Biochemist: Which surface of the target does this minibinder cover? The target is 8-oxo-dGTP diphosphatase from Parasutterella: MTKLTEVSVAVVFDGKGRFLMTSRPEGKVYAGYWEFPGGKIEPGETAEDAIRREMREELGAEIFDCKEVKTSVFTYPHATVHLHFIQCRLKSGAIKALEGQEFKFVTMEDLPEPILPATVPELEVVTACRL

The starting binder has 71 residues: SKEMMEARAKIQAALKEYQSVLVKRLAYLMSLDDPDEDTKKEIKSIHKQISIIIKLLVVLFKIKTYLINNQ

Backbone model:
């Protein structure tokens, strides 16, 4: 049995009908693949706290109007991940790619390629979000 | 209508099943060290198929929304 990891994943809306995706930077496993922003929930954090921290660290950005819309469990060969999907709005201001990643504001009709395999089945979460 | 919604749901379920097959195959192929050209070609094909399936699922969602809002 592998370790259960709590992860927060954000669907961050720009207020213009688009949401944020980021690519994995060069030097990382699956470099160039697109995913939702997010990361591990640290001890003492809520899922929302984790997303606020990750958005600041990775993109220099603030978010608001956060609401959990779904959870799911994904099993890798060496890990089980409990995913918390948080709908958020992007606070005005510049986004900066602080960790060497790329980012885009996209729609379900105009998604970037390639998308990380684990992210593909989770894209439908966007249809559950209300903006 | 109830029949329209049920038919739409069956199509959605089938597309999700196919998506699952593609995602599993893709994850396996991406785990391989030093993939040959045939493997790289298959990976590209799967990405295109996934892109198409996502668009189809979006269309089905739009149909569902239309039927709920207008019937």
């Amino acid at each position: 049995m592998t370790k259960l990891t709590e992860v927060s994943v954000a669907v961050v809306f720009d207020g213009k009908g688009r949401f944020l995706m980021t690519s994995r930077p060069e030097g990382k496993v699956y470099a160039g693949y697109w995913e939702f922003p997010g990361g591990k929930i640290e001890p003492g954090e809520t899922a929302e706290d984790a997303i606020r921290r990750e958005m600041r660290e990775e993109l220099g950005a603030e978010i608001f109007d956060c609401k959990e819309v779904k959870t799911s469990v994904f099993t890798y060969p060496h890990a089980t991940v409990h995913l918390h999907f948080i709908q958020c709005r992007l606070k005005s201001g510049a986004i900066k790619a602080l960790e060497g990643q790329e980012f885009k504001f996209v729609t379900m009709e105009d998604l970037p390629e390639p998308i990380l395999p684990a992210t593909v089945p989770e894209l439908e979460v966007v249809t559950a979000c209300r903006l | 209508s109830k029949e329209m919604m049920e038919a739409r749901a069956k199509i959605q379920a089938a597309l999700k099943e196919y998506q699952s097959v593609l995602v599993k195959r893709l994850a396996y192929l991406m785990s391989l060290d030093d993939p040959d050209e045939d493997t790289k070609k298959e990976i590209k094909s799967i990405h295109k198929q996934i892109s198409i399936i996502i668009k189809l699922l979006v269309v089905l969602f739009k149909i569902k929304t239309y039927l709920i809002n207008n019937q």

Structural biologist: Two binder helices cover a largely nonpolar patch around the target's P117 and V120, bordered by tyrosines and glutamates. All structures and binding outcomes here are computed, not measured.

Biochemist: Trial 1 makes Q12->H and Y18->E in the binder's first helix, where neither old residue steadily contacts the target. Would the binder hold on more firmly?

Structural biologist: Yes, more firmly, in the prediction. H12 hydrogen-bonds to target E124 while E18 makes no lasting contact, so histidine is the likelier contributor, though neither is tried alone. Both enter the template, the best design so far, on which each trial builds.

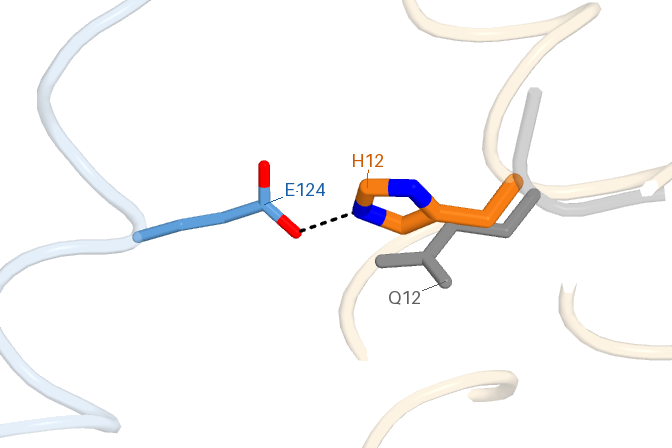
Q12->H, with the old side chain gray, the new one orange and target E124 blue. These views use one predicted model apiece and draw its polar contacts as dashes; some don't hold up in repeat predictions, and the text doesn't count them.

Biochemist: Trial 2 makes I43->L and F61->Q in the second helix. I43 grazes target Y33, and F61 rests on target T127. Does binding go down?

Structural biologist: No, predicted binding stays level, and the template stands. L43 has no steady contact, and Q61 still meets T127, which apparently needs no aromatic partner.

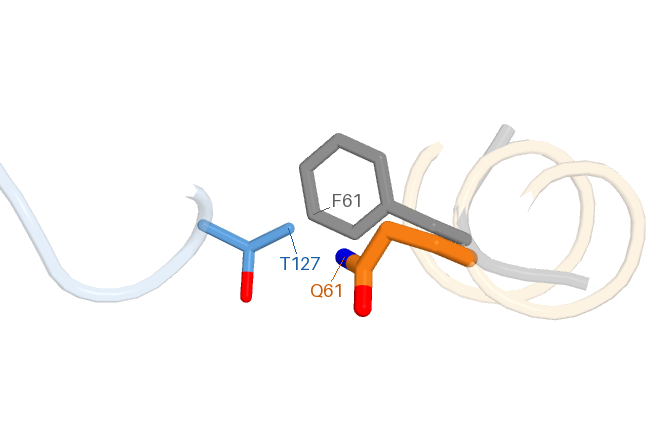
F61->Q beside target T127.

Biochemist: Trial 3 is K16->W. This first-helix lysine forms a salt bridge with target E124 and a hydrogen bond to the target's P121 backbone. Tell me whether the substitution affects binding.

Structural biologist: It seems to: predicted binding weakens greatly, and the binder cannot be placed reliably. Bulky, uncharged tryptophan cannot make the salt bridge, so an anchor is probably lost.

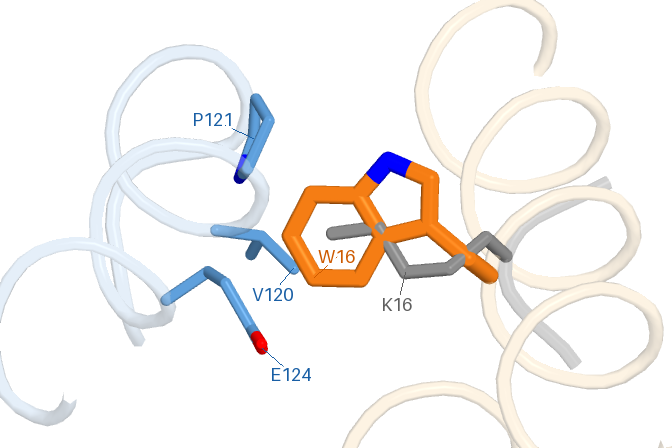
K16->W near target V120, P121 and E124.

Biochemist: Binder V23 nestles among target F74, P117, V120 and P121. What's the verdict on trial 4, V23->I?

Structural biologist: Unfavourable, with weaker predicted binding. I23 keeps those partners except P121, and binder M30 loses target P117. The site may be too snug for an extra carbon.

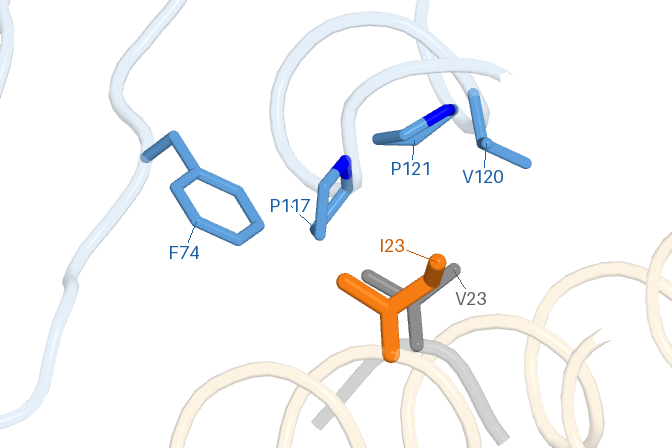
V23->I among target F74, P117, V120 and P121.

Biochemist: One turn along, binder L26 lies against target P117. With L26->F in trial 5, would the grip be firmer?

Structural biologist: No, the modelled grip is far weaker. F26 still touches P117, but binder M30 no longer does, suggesting that the rigid ring disturbs nearby packing.

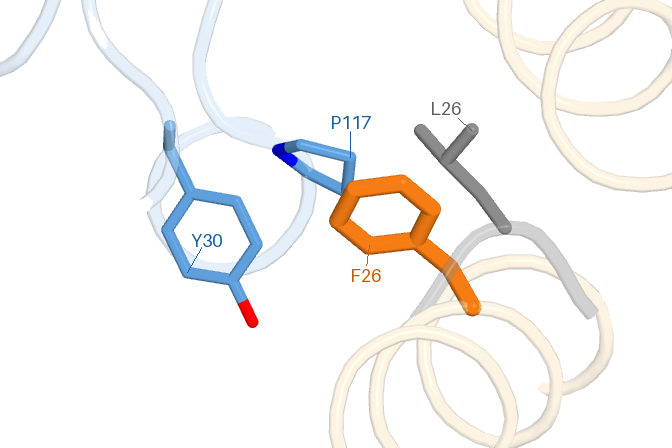
L26->F near target Y30 and P117.

Biochemist: Trial 6 pairs I54->Q with F61->G, replacing second-helix residues that touch target L123 and T127, respectively. Does binding drop?

Structural biologist: No, it is predicted to hold level, so the template stays. Q54 reaches target L111 and L123, while G61 loses T127. Glutamine's carbon chain may stand in for isoleucine, and the T127 contact looks dispensable.

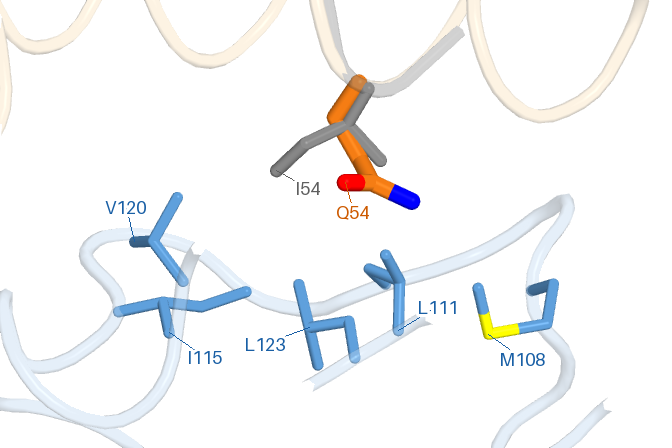
I54->Q amid target M108, L111, I115, V120 and L123.

Biochemist: Trial 7 combines V23->T, L26->I, S51->T and F61->Y. V23 and L26 share target P117, S51 hydrogen-bonds to target E113, and F61 meets target T127. Tell me whether binding changes.

Structural biologist: It seems to: computed binding weakens sharply. T23 retains only target F74, T51 merely brushes E113, and I26 and Y61 keep their partners. A hydroxyl in valine's nonpolar site and the lost hydrogen bond could both cost, but their effects cannot be separated.

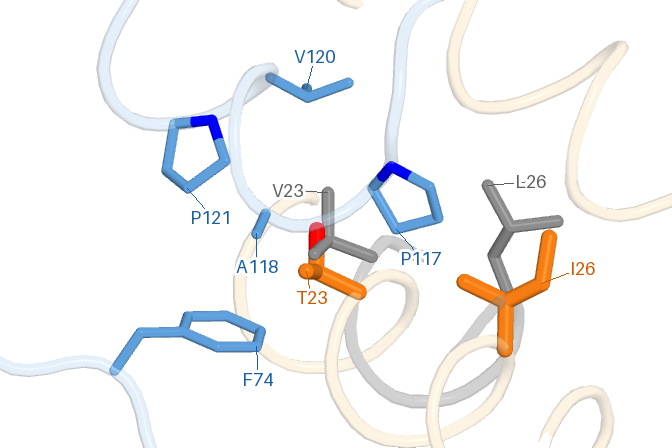
V23->T and L26->I near target F74, P117, V120 and P121.

Biochemist: What's the verdict on trial 8, L26->Y with F61->Y, at the contacts with target P117 and T127?

Structural biologist: Unfavourable, with weaker binding expected. Both tyrosines keep those contacts, but binder M30 loses P117 and binder H47 loses target Y33. As with phenylalanine, a ring at 26 may unsettle its neighbours.

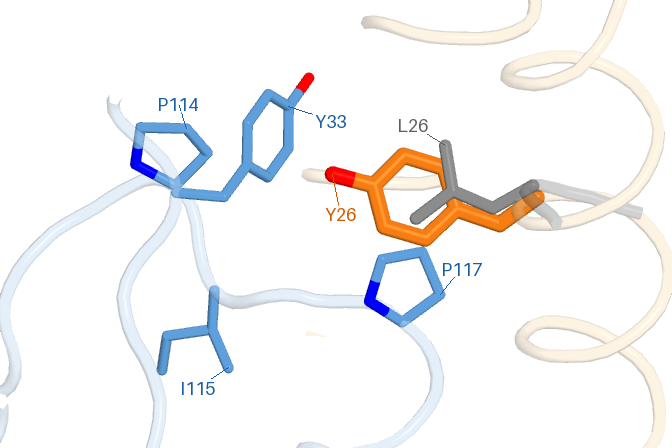
L26->Y near target Y33, P114, I115 and P117.

Biochemist: Binder M30, late in the first helix, touches target Y30, Y33 and P117. Would trial 9, M30->L, give a firmer hold?

Structural biologist: Yes, a firmer one is predicted, and L30 joins the template. It keeps the same partners, while binder A27 gains P117. Shorter, less flexible leucine may let the helix settle better.

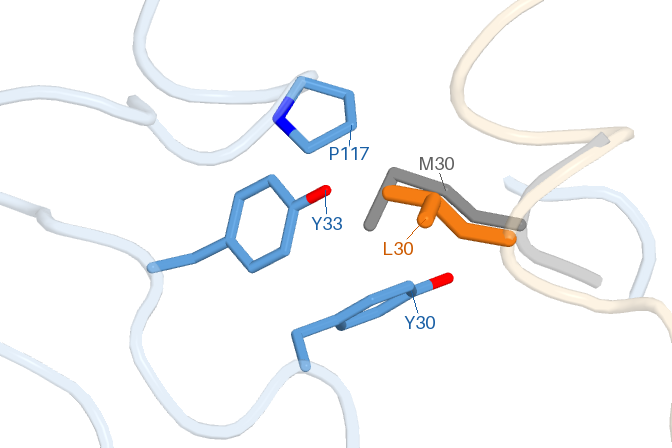
M30->L against target Y30, Y33 and P117.

Biochemist: Trial 10 makes M5->L, H47->N, F61->H and T65->I. H47 hydrogen-bonds to target Y33 and leans on it and P114, F61 meets target T127, and the others lack steady contacts. Does binding fall?

Structural biologist: No, predicted binding rises instead, and the template takes all four. N47 keeps only the hydrogen bond, H61 keeps T127, and L5 and I65 have no stable partner. These contacts don't explain the gain.

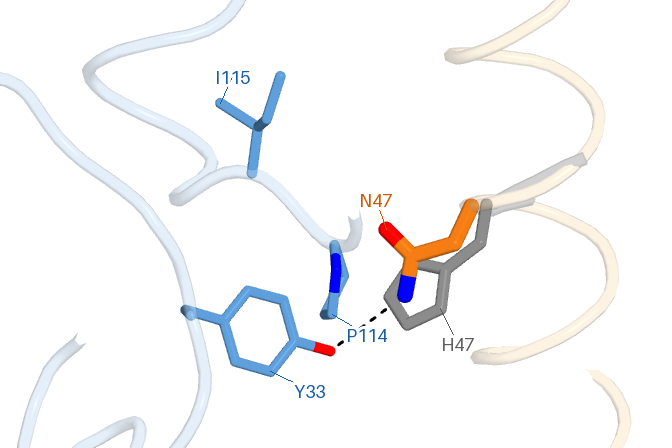
H47->N near target Y33, P114 and I115.

Biochemist: Trial 11 makes H12->K, N47->V, S51->R and H61->N. The first three old residues hydrogen-bond to target E124, Y33 and E113, respectively, and H61 touches target T127. Tell me whether binding is affected.

Structural biologist: Apparently so: modelled binding weakens. The binder shifts, with V47 on target P117 and V120, R51 forming a salt bridge to E113, and N61 skimming T127. The new contacts probably fail to repay the hydrogen bonds lost at 12 and 47.

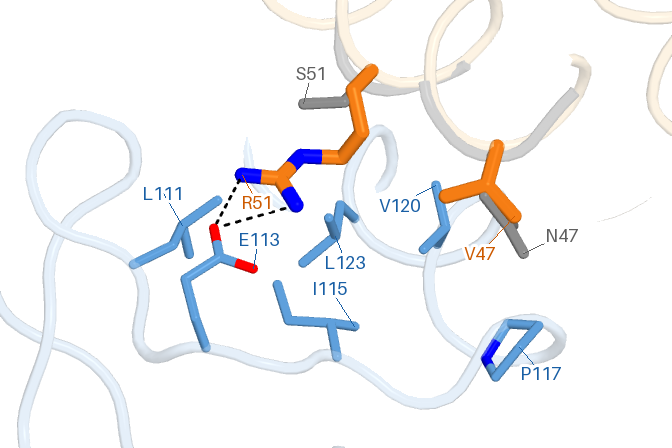
S51->R and N47->V near target E113, P117 and V120, with the old binder laid onto the new pose.

Biochemist: Binder K44, in the second helix, has no lasting target contact. What's the verdict on trial 12, K44->A?

Structural biologist: Neutral. Predicted binding is about the same, and the template keeps lysine. Alanine finds no partner either, which likely explains it.

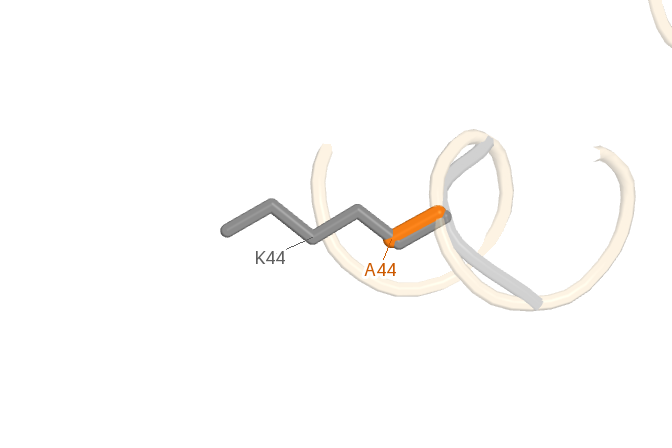
K44->A, with no target residue close enough to draw.

Biochemist: Binder A14, in the first helix, also lacks a steady partner. Would A14->E in trial 13 tighten the hold?

Structural biologist: No, the computed hold is about as firm as before, so alanine stays. The new charge seems too far from the target to matter.

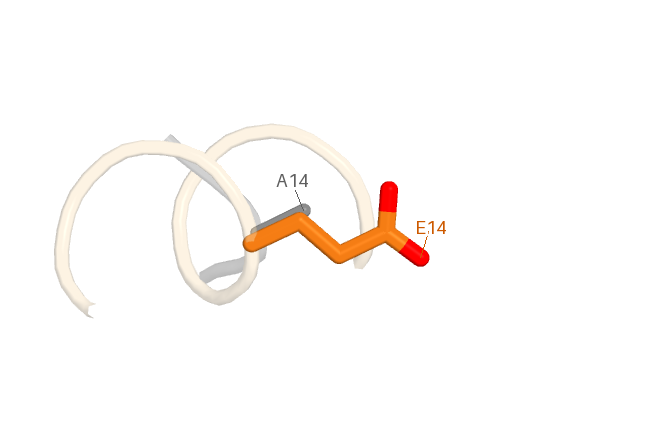
A14->E, with no target residue in drawing range.

Biochemist: Trial 14 is Y66->W, late in the second helix, where tyrosine makes no regular target contact. Does binding decline?

Structural biologist: No, it stays level in the prediction, and Y66 remains. The larger ring also appears to lie outside the interface.

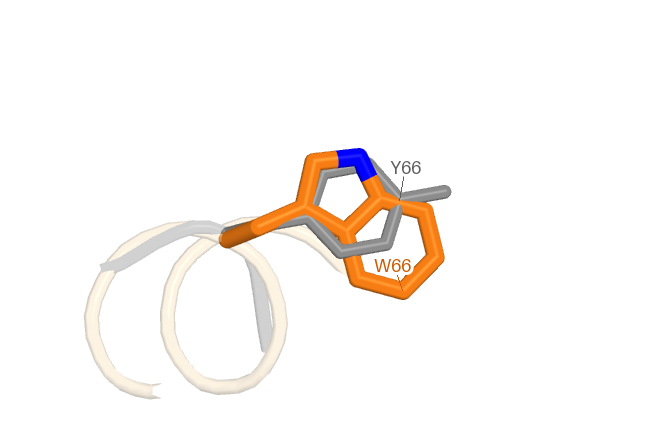
Y66->W, with no target residue near enough to show.

Biochemist: Trial 15 is L30->A, trimming the leucine that touches target Y30, Y33 and P117. Tell me whether that affects binding.

Structural biologist: It doesn't appear to in the model, so the template keeps leucine. A30 loses P117, but binder S31 and the backbone of binder A27 now engage target Y30, perhaps compensating.

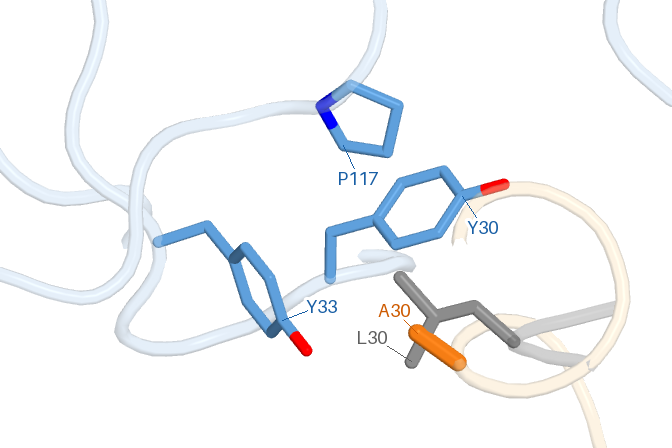
L30->A beside target Y30, Y33 and P117.

Biochemist: What's the verdict on trial 16, R8->E in the first helix with Y66->W? Neither old residue steadily touches the target.

Structural biologist: Neutral, with predicted binding essentially unchanged and the template retained. Neither replacement engages the target, which is presumably why even a charge reversal is tolerated.

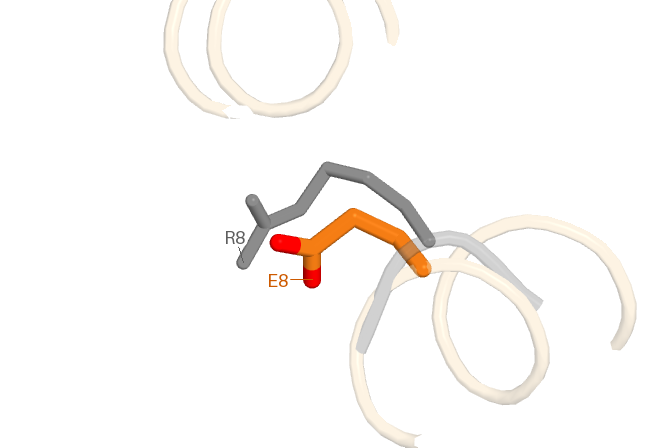
R8->E, with no target residue close enough to appear.

Biochemist: Trial 17 makes A27->M, N47->V, S51->Q and V58->L. A27 sits against target F74, Y76 and P117, N47 and S51 hydrogen-bond to target Y33 and E113, and V58 touches target M108 and E109. Would the binder hold more firmly?

Structural biologist: No, less firmly, by prediction. The pose shifts: M27 meets target F74 and P121, V47 and Q51 lie on target V120 without their hydrogen bonds, and L58 keeps only M108. Crowding at 27 may contribute, but trial 11 also shifts with substitutions at 47 and 51.

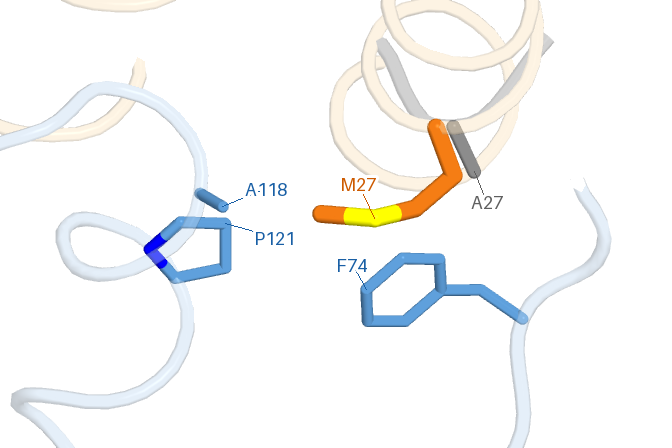
A27->M near target F74, A118 and P121, with the old binder laid onto the new pose.

Biochemist: Trial 18 pairs L26->Y with A27->G. Both old residues touch target P117, and A27 also meets target F74 and Y76. Does binding go down?

Structural biologist: Yes, predicted binding goes down. Y26 adds target Y33 and a hydrogen bond to the target's I115 backbone, but G27 makes only glancing contact, binder V23 loses F74, and binder N47 loses its bond to Y33. The ring may intrude, and glycine may loosen the helix.

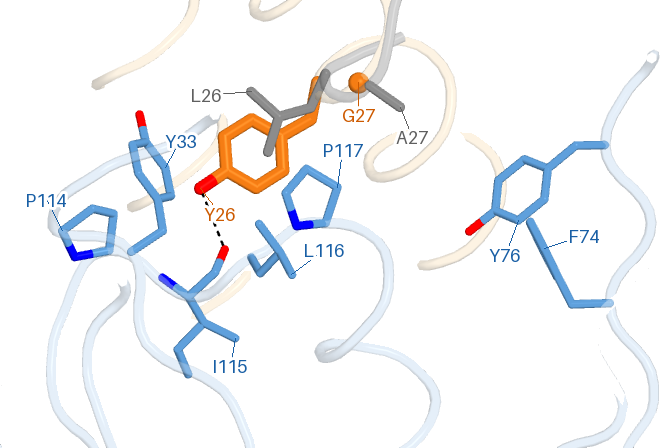
L26->Y and A27->G near target Y33, F74, Y76, I115 and P117.

Biochemist: Trial 19 makes H12->N, I50->Y, L57->D and V58->N. H12 and L57 contact target E124, I50 rests on target V120, and V58 meets target M108 and E109. Tell me whether binding changes.

Structural biologist: It seems to: predicted binding is far weaker, and no trustworthy pose emerges. Aspartate might repel E124, or tyrosine crowd V120, but no substitution can be singled out.

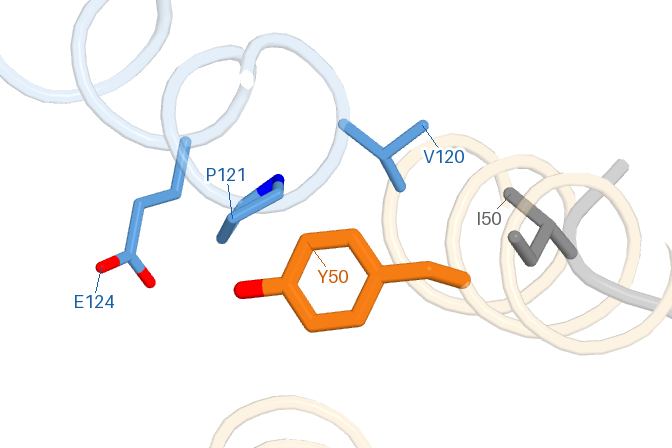
I50->Y near target V120, P121 and E124.

Biochemist: Which design comes out best overall?

Structural biologist: The template from trial 10, carrying M5->L, Q12->H, Y18->E, M30->L, H47->N, F61->H and T65->I. It is predicted to bind far better than the start, with a confidently modelled interface: SKEMLEARAKIHAALKEEQSVLVKRLAYLLSLDDPDEDTKKEIKSINKQISIIIKLLVVLHKIKIYLINNQ

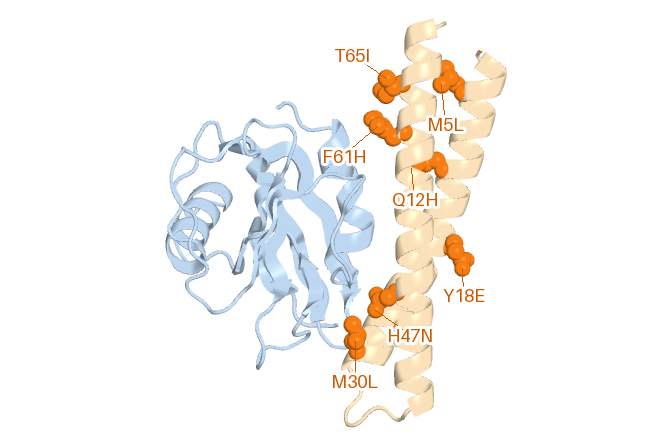
The final complex, with the target pale blue, the binder pale orange and side chains that differ from the start as orange spheres.

Biochemist: What does this target want from a binder?

Structural biologist: The predictions favour compact nonpolar side chains around target F74, P117 and V120: valine at binder position 23, leucine at 26, alanine at 27 and leucine at 30, where alanine does about as well. Around that core they favour polar partners, especially binder K16 for target E124. Binder H12, N47 and S51 hydrogen-bond to target E124, Y33 and E113, while binder I50, L57 and V58 supply nonpolar packing, though support for all these comes from combined substitutions.

Binder positions 8, 14, 44 and 66 look tolerant, as do 54 and 61 despite touching the target. The predictions argue against tryptophan at 16, extra bulk at 23 and aromatic rings at 26. Less certainly, they discourage resizing 27, making 23, 57 or 58 polar, and giving up the hydrogen bonds at 47 and 51.